Nanobody variants against an archaeal single-stranded DNA binding protein

A phenylalanine on a loop of the target marks this site, which also includes aliphatic side chains and several acidic ones. The target is an Ssb-like OB fold protein from a Thorarchaeota archaeon, and the binder is a 124-residue nanobody. Every structure and binding effect described here is inferred by computation, and none is measured.

Target sequence: MISETRKVDIAELEPKMGDINVSFKVLEKGEINEVTSRSDGSTHRVTDAVVGDSTGTVVIPLWDDSIENLEIGTTYELTNAHTGLFRGNLRLKFGRESELKNVDEEIEEVDFDNDMSQASHDRRRSNRW

Starting nanobody: QVQLQESGGGLEQAGDSLRLSCAASGLTSSSNSAGWFRQAPGKEREFVAYISSSGKITYYTNSVKGRFTISRDNAKNTVYLQMNSLKPEDTAVYYCARARGFLSITSAESYDYWGQGTQVTVSS

Folding the sequences together gives this model.
């Protein structure tokens, strides 16, 4: 089962997934924050964006030029993506080999009622949800 | 100091229309998404409508689809809710909200700024 990156609907996302392809429409972008890399001292910009498909929505951090390059209302495919948790909440994430492509086939309907990032996966706190 | 002020509420009869406005002042970013929520007596605040910062993306709770329209005029920093074909079930205090960042558009926790609300009452 080597070679094939799996195409995954947003509702199928779970923590610790890797090497997945996800198509999504960009729904909104948040505030831009600036962070400094510990490894080389460079500064980077990041924002949390909400993206969706017909099965649900999820948060994805956008970095640097991706912040401007992804347009609200446009559909993209992200290849070789990963998932992770931030403070117990699911995030879709760029992987090191990820590519982002414009696609001609627009996502027409988004399921706003299925927010995959709202579910808490925090195993250390019993009353955090 | 961000302030949101709803206006346009009132008493209407079923089938009538009403337009709510939400003017914002003190916003330091022009790129805020907005939402309308409502709360009937004895009930929890519920999501009504959403509009993205650009105005390109809108979303509505099922009970208002086809009857309510959210819009915005970014030059006036104002968001609107056009409420057509009003029903007694629409009776509530309506709140506008704005987010600088957000996680879920239908969750009140995603919104950083709130108005004080405007009462809409629909009689049959």

Residues are numbered sequentially along each chain, not by an antibody scheme. At the start, binder Ile57, Tyr59 and Ile105 gather around target Phe112, with Ile57 also reaching target Leu27 and Tyr59 hydrogen bonding to target Asp113. Target Glu28 forms hydrogen bonds with binder Ser53 and lies against binder Ser33 and Phe102. Each variant is built on the best design so far and compared with it.

Variant 1. The mutation p.Ile57Leu is predicted to diminish binding. In CDR2, Ile57 rests against target Leu27 and Phe112, whereas the leucine variant cannot be placed reliably on the target. The two side chains are equal in size, so shape may matter here, perhaps the branch at the beta carbon.

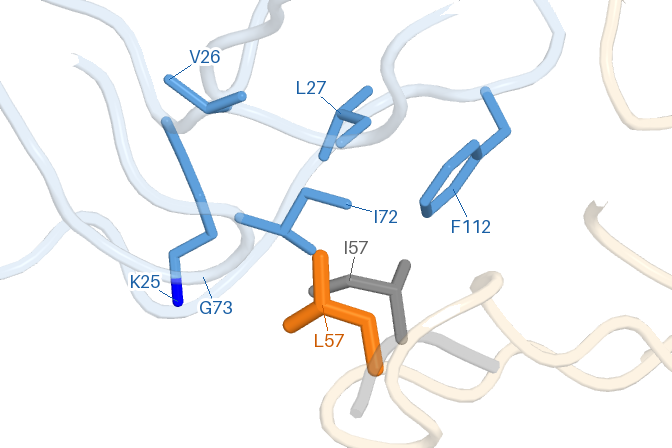
The site of p.Ile57Leu near target Leu27 and Phe112, with the old side chain in gray, the new one in orange and target residues in blue. Dashes in these pictures mark polar contacts in a single prediction; the description keeps to bonds found in a majority of the models.

Variant 2. With p.Ile57Gln and p.Tyr59Trp, the modelled interface deteriorates sharply. No trustworthy pose emerges. Glutamine brings a polar amide to a hydrophobic contact, and tryptophan is bulkier than tyrosine and lacks its hydroxyl, a likely partner for target Asp113. Either mutation could be responsible.

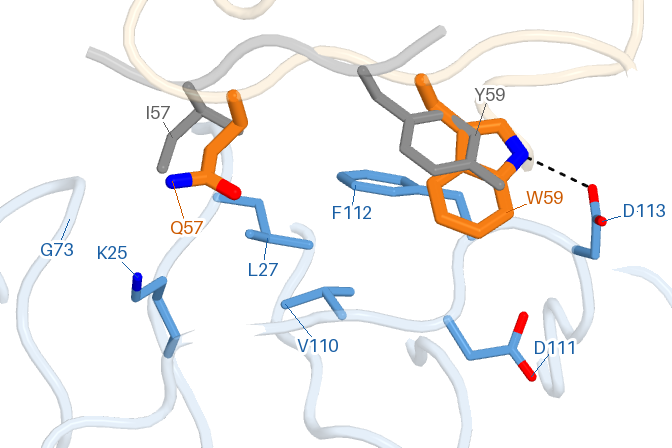
Mutations p.Ile57Gln and p.Tyr59Trp with target Leu27, Phe112 and Asp113.

Variant 3. Together, p.Ile57Val and p.Leu103Arg are predicted to boost binding. Val57 keeps the beta branch and the contact with target Leu27, though it does not reach Phe112 in this model. In CDR3, Arg103 gives up leucine's packing against target Val59 and finds no lasting partner. Elsewhere, binder Ser54 meets target Ile72 and binder Phe102 meets target Phe112, while binder Ser33 eases off target Glu28. The gain may come from this resettling, but neither mutation can be credited alone. Both are carried forward.

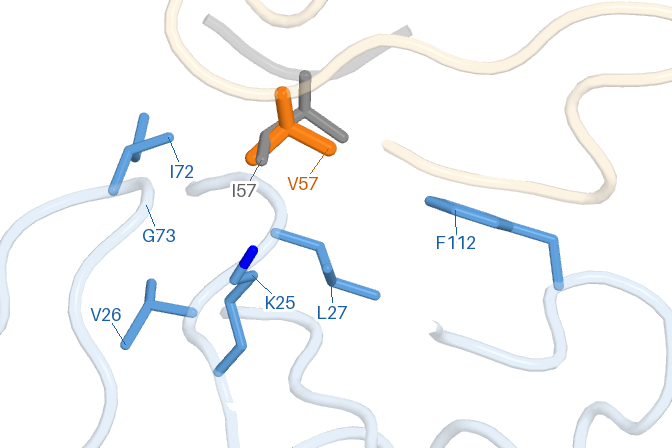
Mutation p.Ile57Val beside target Leu27, Ile72 and Phe112.

Variant 4. The pair p.Ser53Asp and p.Thr58Leu is expected to hurt badly. Binder Ser53 makes two hydrogen bonds with target Glu28, while Thr58 has no consistent contact, and the variant's position on the target is uncertain. Repulsion between the new aspartate and Glu28 is a plausible cause, although the leucine may contribute.

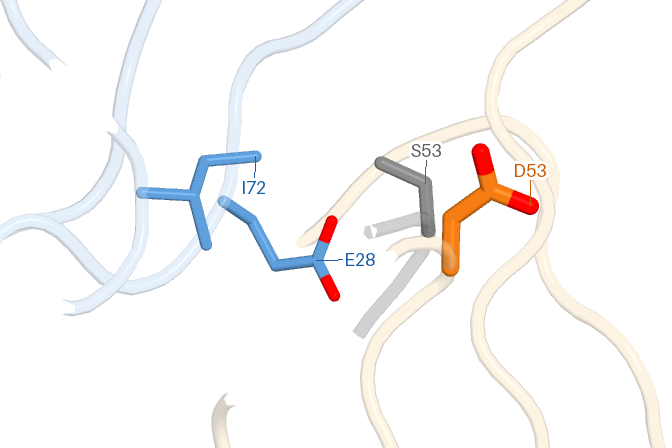
Mutation p.Ser53Asp with target Glu28 and Ile72.

Variant 5. A nanobody carrying p.Tyr59Arg is predicted to bind worse. In the best design so far, Tyr59 simply leans on target Phe112. Arginine keeps that contact and adds a salt bridge to target Asp113, so the contacts alone do not explain the decline. An aromatic ring may suit Phe112 better, and a salt bridge often yields little once both charges have shed water.

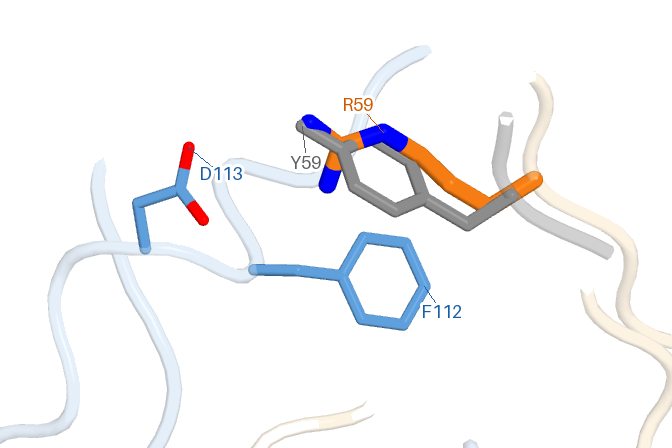
Mutation p.Tyr59Arg next to target Phe112 and Asp113.

Variant 6. In CDR1, p.Ser33Asn is predicted to be very damaging. The serine only grazes target Glu28, yet with asparagine the model finds no convincing arrangement of the complex. There may be too little room here for a larger side chain.

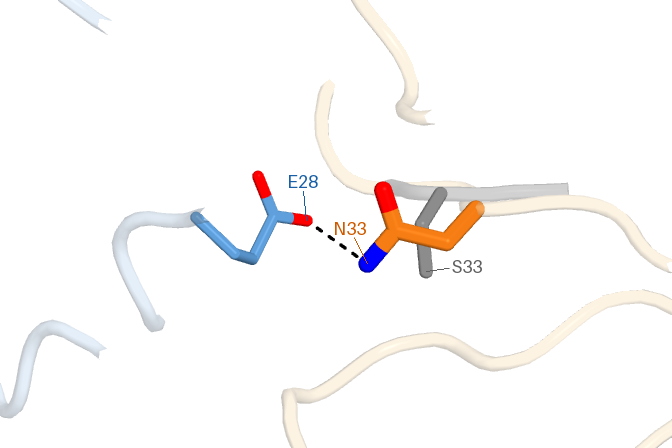
Mutation p.Ser33Asn and target Glu28.

Variant 7. Combining p.Ser54Ile with p.Tyr59Arg is predicted to diminish binding greatly. The original residues touch target Ile72 and Phe112 respectively, and their replacements cannot be located with confidence. Arginine alone is less harmful in variant 5, which suggests that the bulky, branched isoleucine adds a penalty.

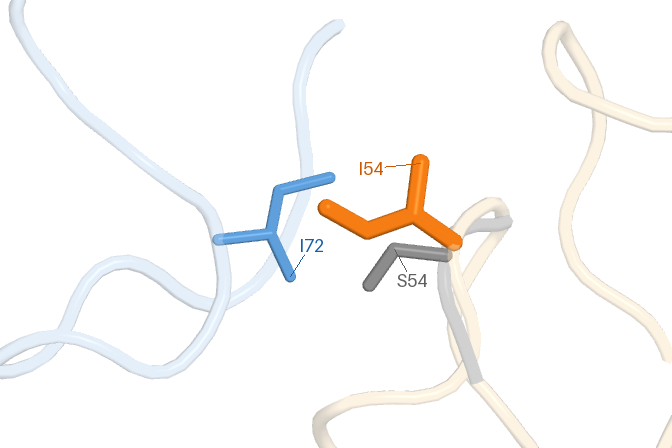
Mutation p.Ser54Ile near target Ile72, with the variant superimposed on the earlier design's pose.

Variant 8. With p.Ser52Lys and p.Ile105Trp, the nanobody is predicted to bind far worse. Binder Ser52 lightly brushes target Leu27, Glu28 and Ile72, and binder Ile105 sits against target Phe112. Both replacements are much larger, so crowding is a reasonable guess, but there is no dependable pose to check it against.

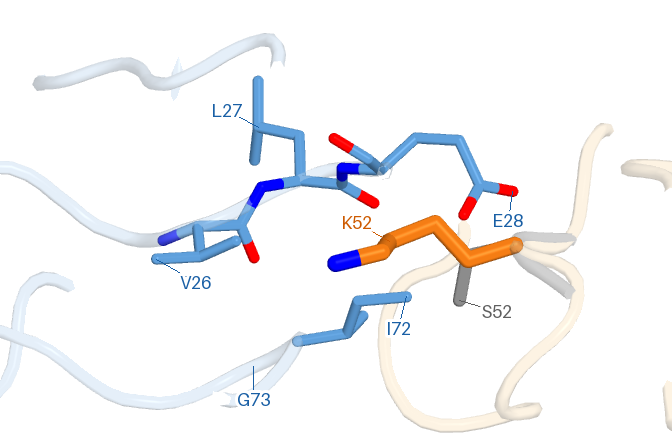
Mutation p.Ser52Lys, overlaid on the earlier design's pose, with target Leu27, Glu28 and Ile72.

Variant 9. The mutations p.Tyr50Arg and p.Phe102Val are expected to hurt. Binder Phe102 contacts target Glu28, Val50 and Phe112; valine loses Phe112 but adds target Lys29, Asp48 and Ala49. Binder Arg50 keeps tyrosine's faint contact with Glu28 and loses the one with target Leu27, while binder Ser33 gains a hydrogen bond to Glu28. Touching more residues does not guarantee a better result, and the two mutations' effects cannot be separated.

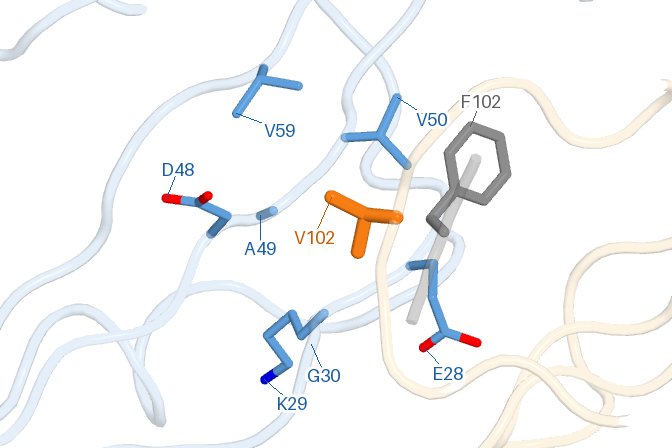
Mutation p.Phe102Val among target Glu28, Lys29, Asp48, Ala49 and Val50.

Variant 10. With p.Phe102Leu and p.Ser104Gly, both in CDR3, the modelled interface improves. Leu102 leaves target Phe112 and nestles against two stretches of the target, Glu28 to Gly30 and Asp48 to Val50. Ser104 has no stable contact beforehand, and glycine only skims target Asp115. Binder Arg103 now lies along target Val59 and Asp115, and binder Tyr59 recovers its hydrogen bond to target Asp113, although binder Arg100 loses its salt bridge to target Glu31. Leucine may fit this surface better than a flat ring, and glycine may let the loop adjust. The double variant becomes the best design so far.

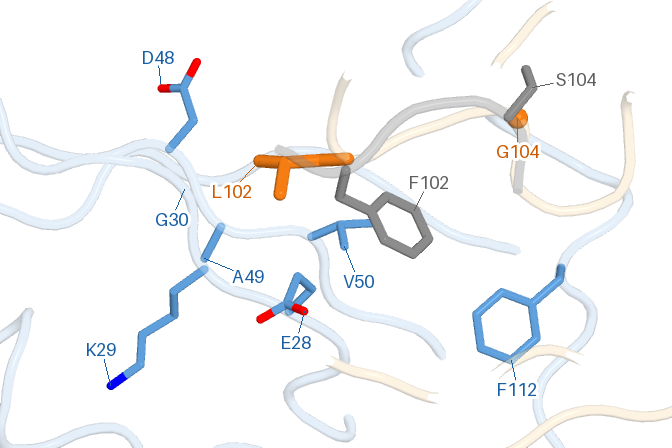
Mutations p.Phe102Leu and p.Ser104Gly with target Glu28 to Gly30, Asp48 to Val50, and Phe112.

Variant 11. The mutation p.Ser33Gly is predicted to be damaging. Serine and glycine both make only marginal contact with target Glu28, so the contacts offer no explanation. Since asparagine also fares poorly, serine may be supporting the shape of CDR1 while taking little space.

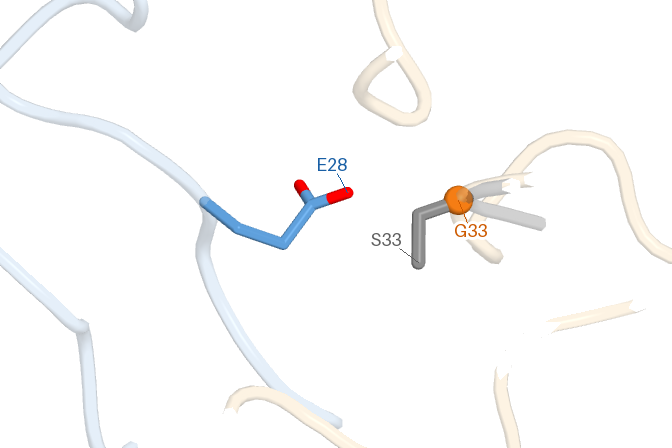
Mutation p.Ser33Gly beside target Glu28.

Variant 12. Under p.Tyr50Ile and p.Tyr59Met, the modelled interface deteriorates markedly. Both binder tyrosines now rest on target Phe112, as do their replacements, but methionine drops the hydrogen bond to target Asp113. Binder Ser54 also parts from target Ile72, while binder Ser33 gains a hydrogen bond to target Glu28. Hydrophobic contact alone seems a poor substitute for this pair of tyrosines.

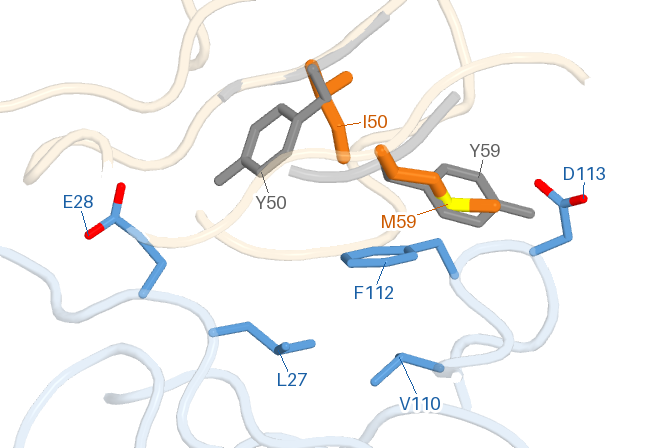
Mutations p.Tyr59Met and p.Tyr50Ile with target Leu27, Phe112 and Asp113.

Variant 13. Introducing p.Tyr59Pro and p.Leu102Ser is expected to hurt severely. Proline still touches target Phe112 but has no hydrogen bond to Asp113. Serine bonds to the backbone of target Asp48, yet of leucine's broad packing it keeps only target Val50. Binder Arg103 loses its packing and salt bridge with target Asp115. New contacts from binder Ser33 to target Glu28 and from binder Ile105 to target Leu27 apparently do not compensate.

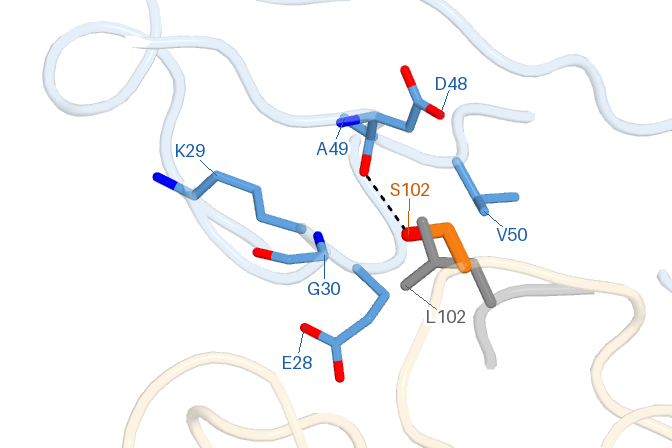
Mutation p.Leu102Ser with target Glu28, Asp48 and Val50.

Variant 14. On its own, p.Ile105Met is predicted to diminish binding strongly. Methionine retains isoleucine's contact with target Phe112 and extends to target Val50. However, binder Arg103 comes away from target Val59 and Asp115, losing its salt bridge. The longer side chain may shift CDR3 at its neighbour's expense.

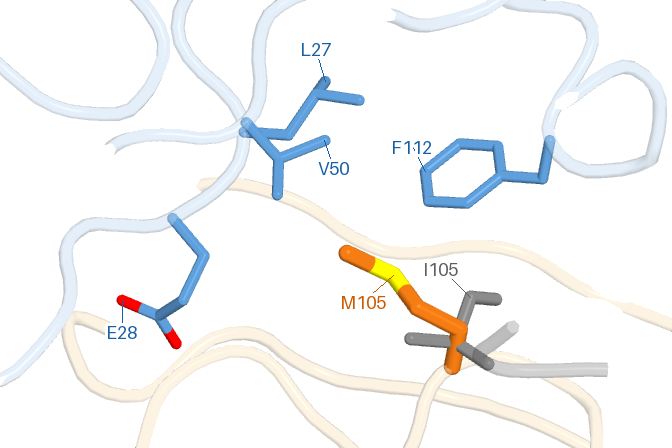
Mutation p.Ile105Met near target Val50 and Phe112.

Variant 15. In CDR2, p.Ser54Asn is predicted to be advantageous. Asparagine preserves serine's packing against target Ile72 and adds a hydrogen bond to that residue's backbone. The amide probably reaches a partner that serine is too short for, with a bond that the isoleucine side chain of variant 7 cannot make. This mutation is carried forward.

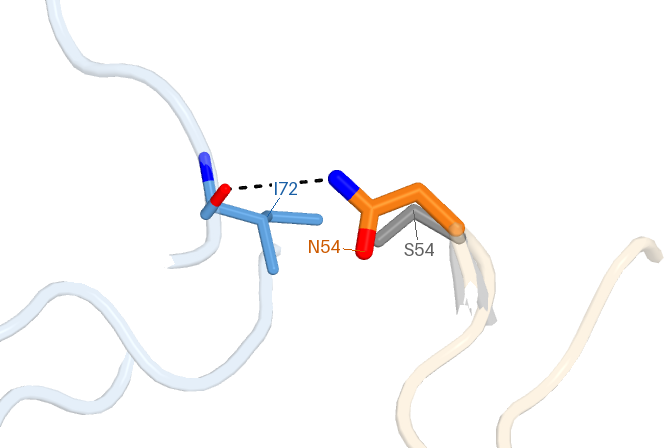
Mutation p.Ser54Asn beside target Ile72.

Variant 16. The pair p.Ala34Met and p.Ile105Leu is predicted to be tolerated, leaving binding about the same. Binder position 34 makes no regular target contact with either side chain, and Leu105 keeps the contact with target Phe112. Binder Ser29 gains a hydrogen bond to target Glu31, and binder Ser31 and Tyr59 gain packing with target Gly30 and Asp113 respectively. In exchange, binder Leu102 loses target Lys29 and binder Arg103 loses target Asp115. Gains and losses appear to cancel, and neither mutation is kept.

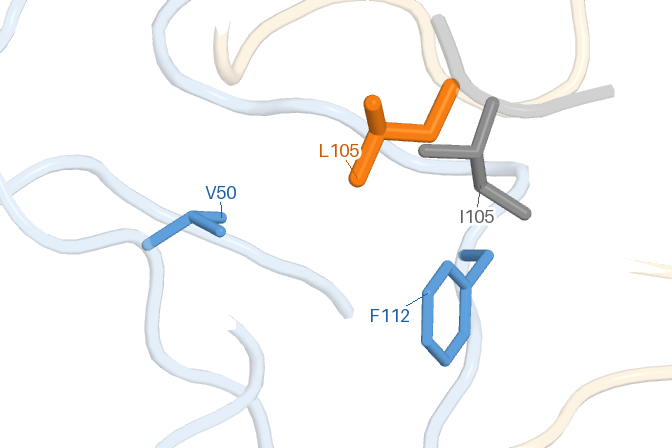
Mutation p.Ile105Leu with target Val50 and Phe112.

The best design overall is variant 15, which carries p.Ser54Asn, p.Ile57Val, p.Phe102Leu, p.Leu103Arg and p.Ser104Gly. It is predicted to bind far better than the starting nanobody, and its interface is modelled with confidence.

Final nanobody: QVQLQESGGGLEQAGDSLRLSCAASGLTSSSNSAGWFRQAPGKEREFVAYISSNGKVTYYTNSVKGRFTISRDNAKNTVYLQMNSLKPEDTAVYYCARARGLRGITSAESYDYWGQGTQVTVSS

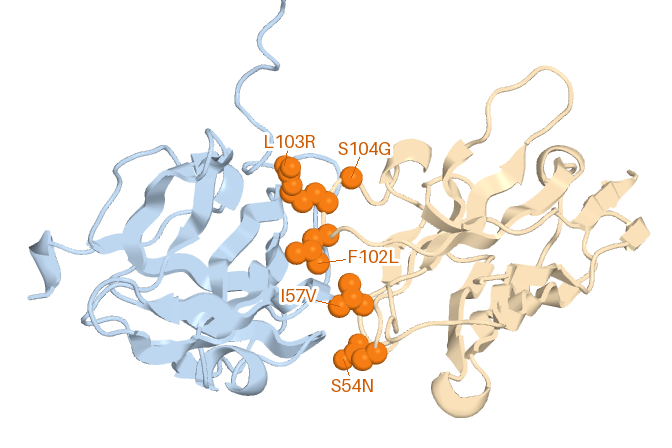
The whole final complex, with the target in pale blue, the binder in pale orange and the side chains that differ from the start as orange spheres.

Against this target, the predictions favor a binder that surrounds target Phe112 and Leu27 with well-fitted hydrophobic side chains. In the final design these are a compact, beta-branched Val57, an aliphatic Ile105, and Tyr59, which joins binder Thr106 in hydrogen bonding to target Asp113. Leucine at binder position 102, introduced together with glycine at 104, covers the surface from target Glu28 across to Val50.

Around that core, the predictions favor polar side chains with specific partners. Binder Ser53 bonds to target Glu28, binder Asn54 to the backbone of target Ile72, and binder Arg103 to target Asp115 and the backbone of target Ser117. Serine is also preferred at binder position 33, despite its slight contact.

Among single binder mutations, the predictions disfavor leucine at 57, arginine at 59, methionine at 105, and glycine or asparagine at 33. Paired mutations argue, less certainly, against an acidic residue facing target Glu28, large side chains at binder positions 52 and 105, isoleucine at 54 and serine at 102. An added contact is most promising in these models when the existing ones survive alongside it.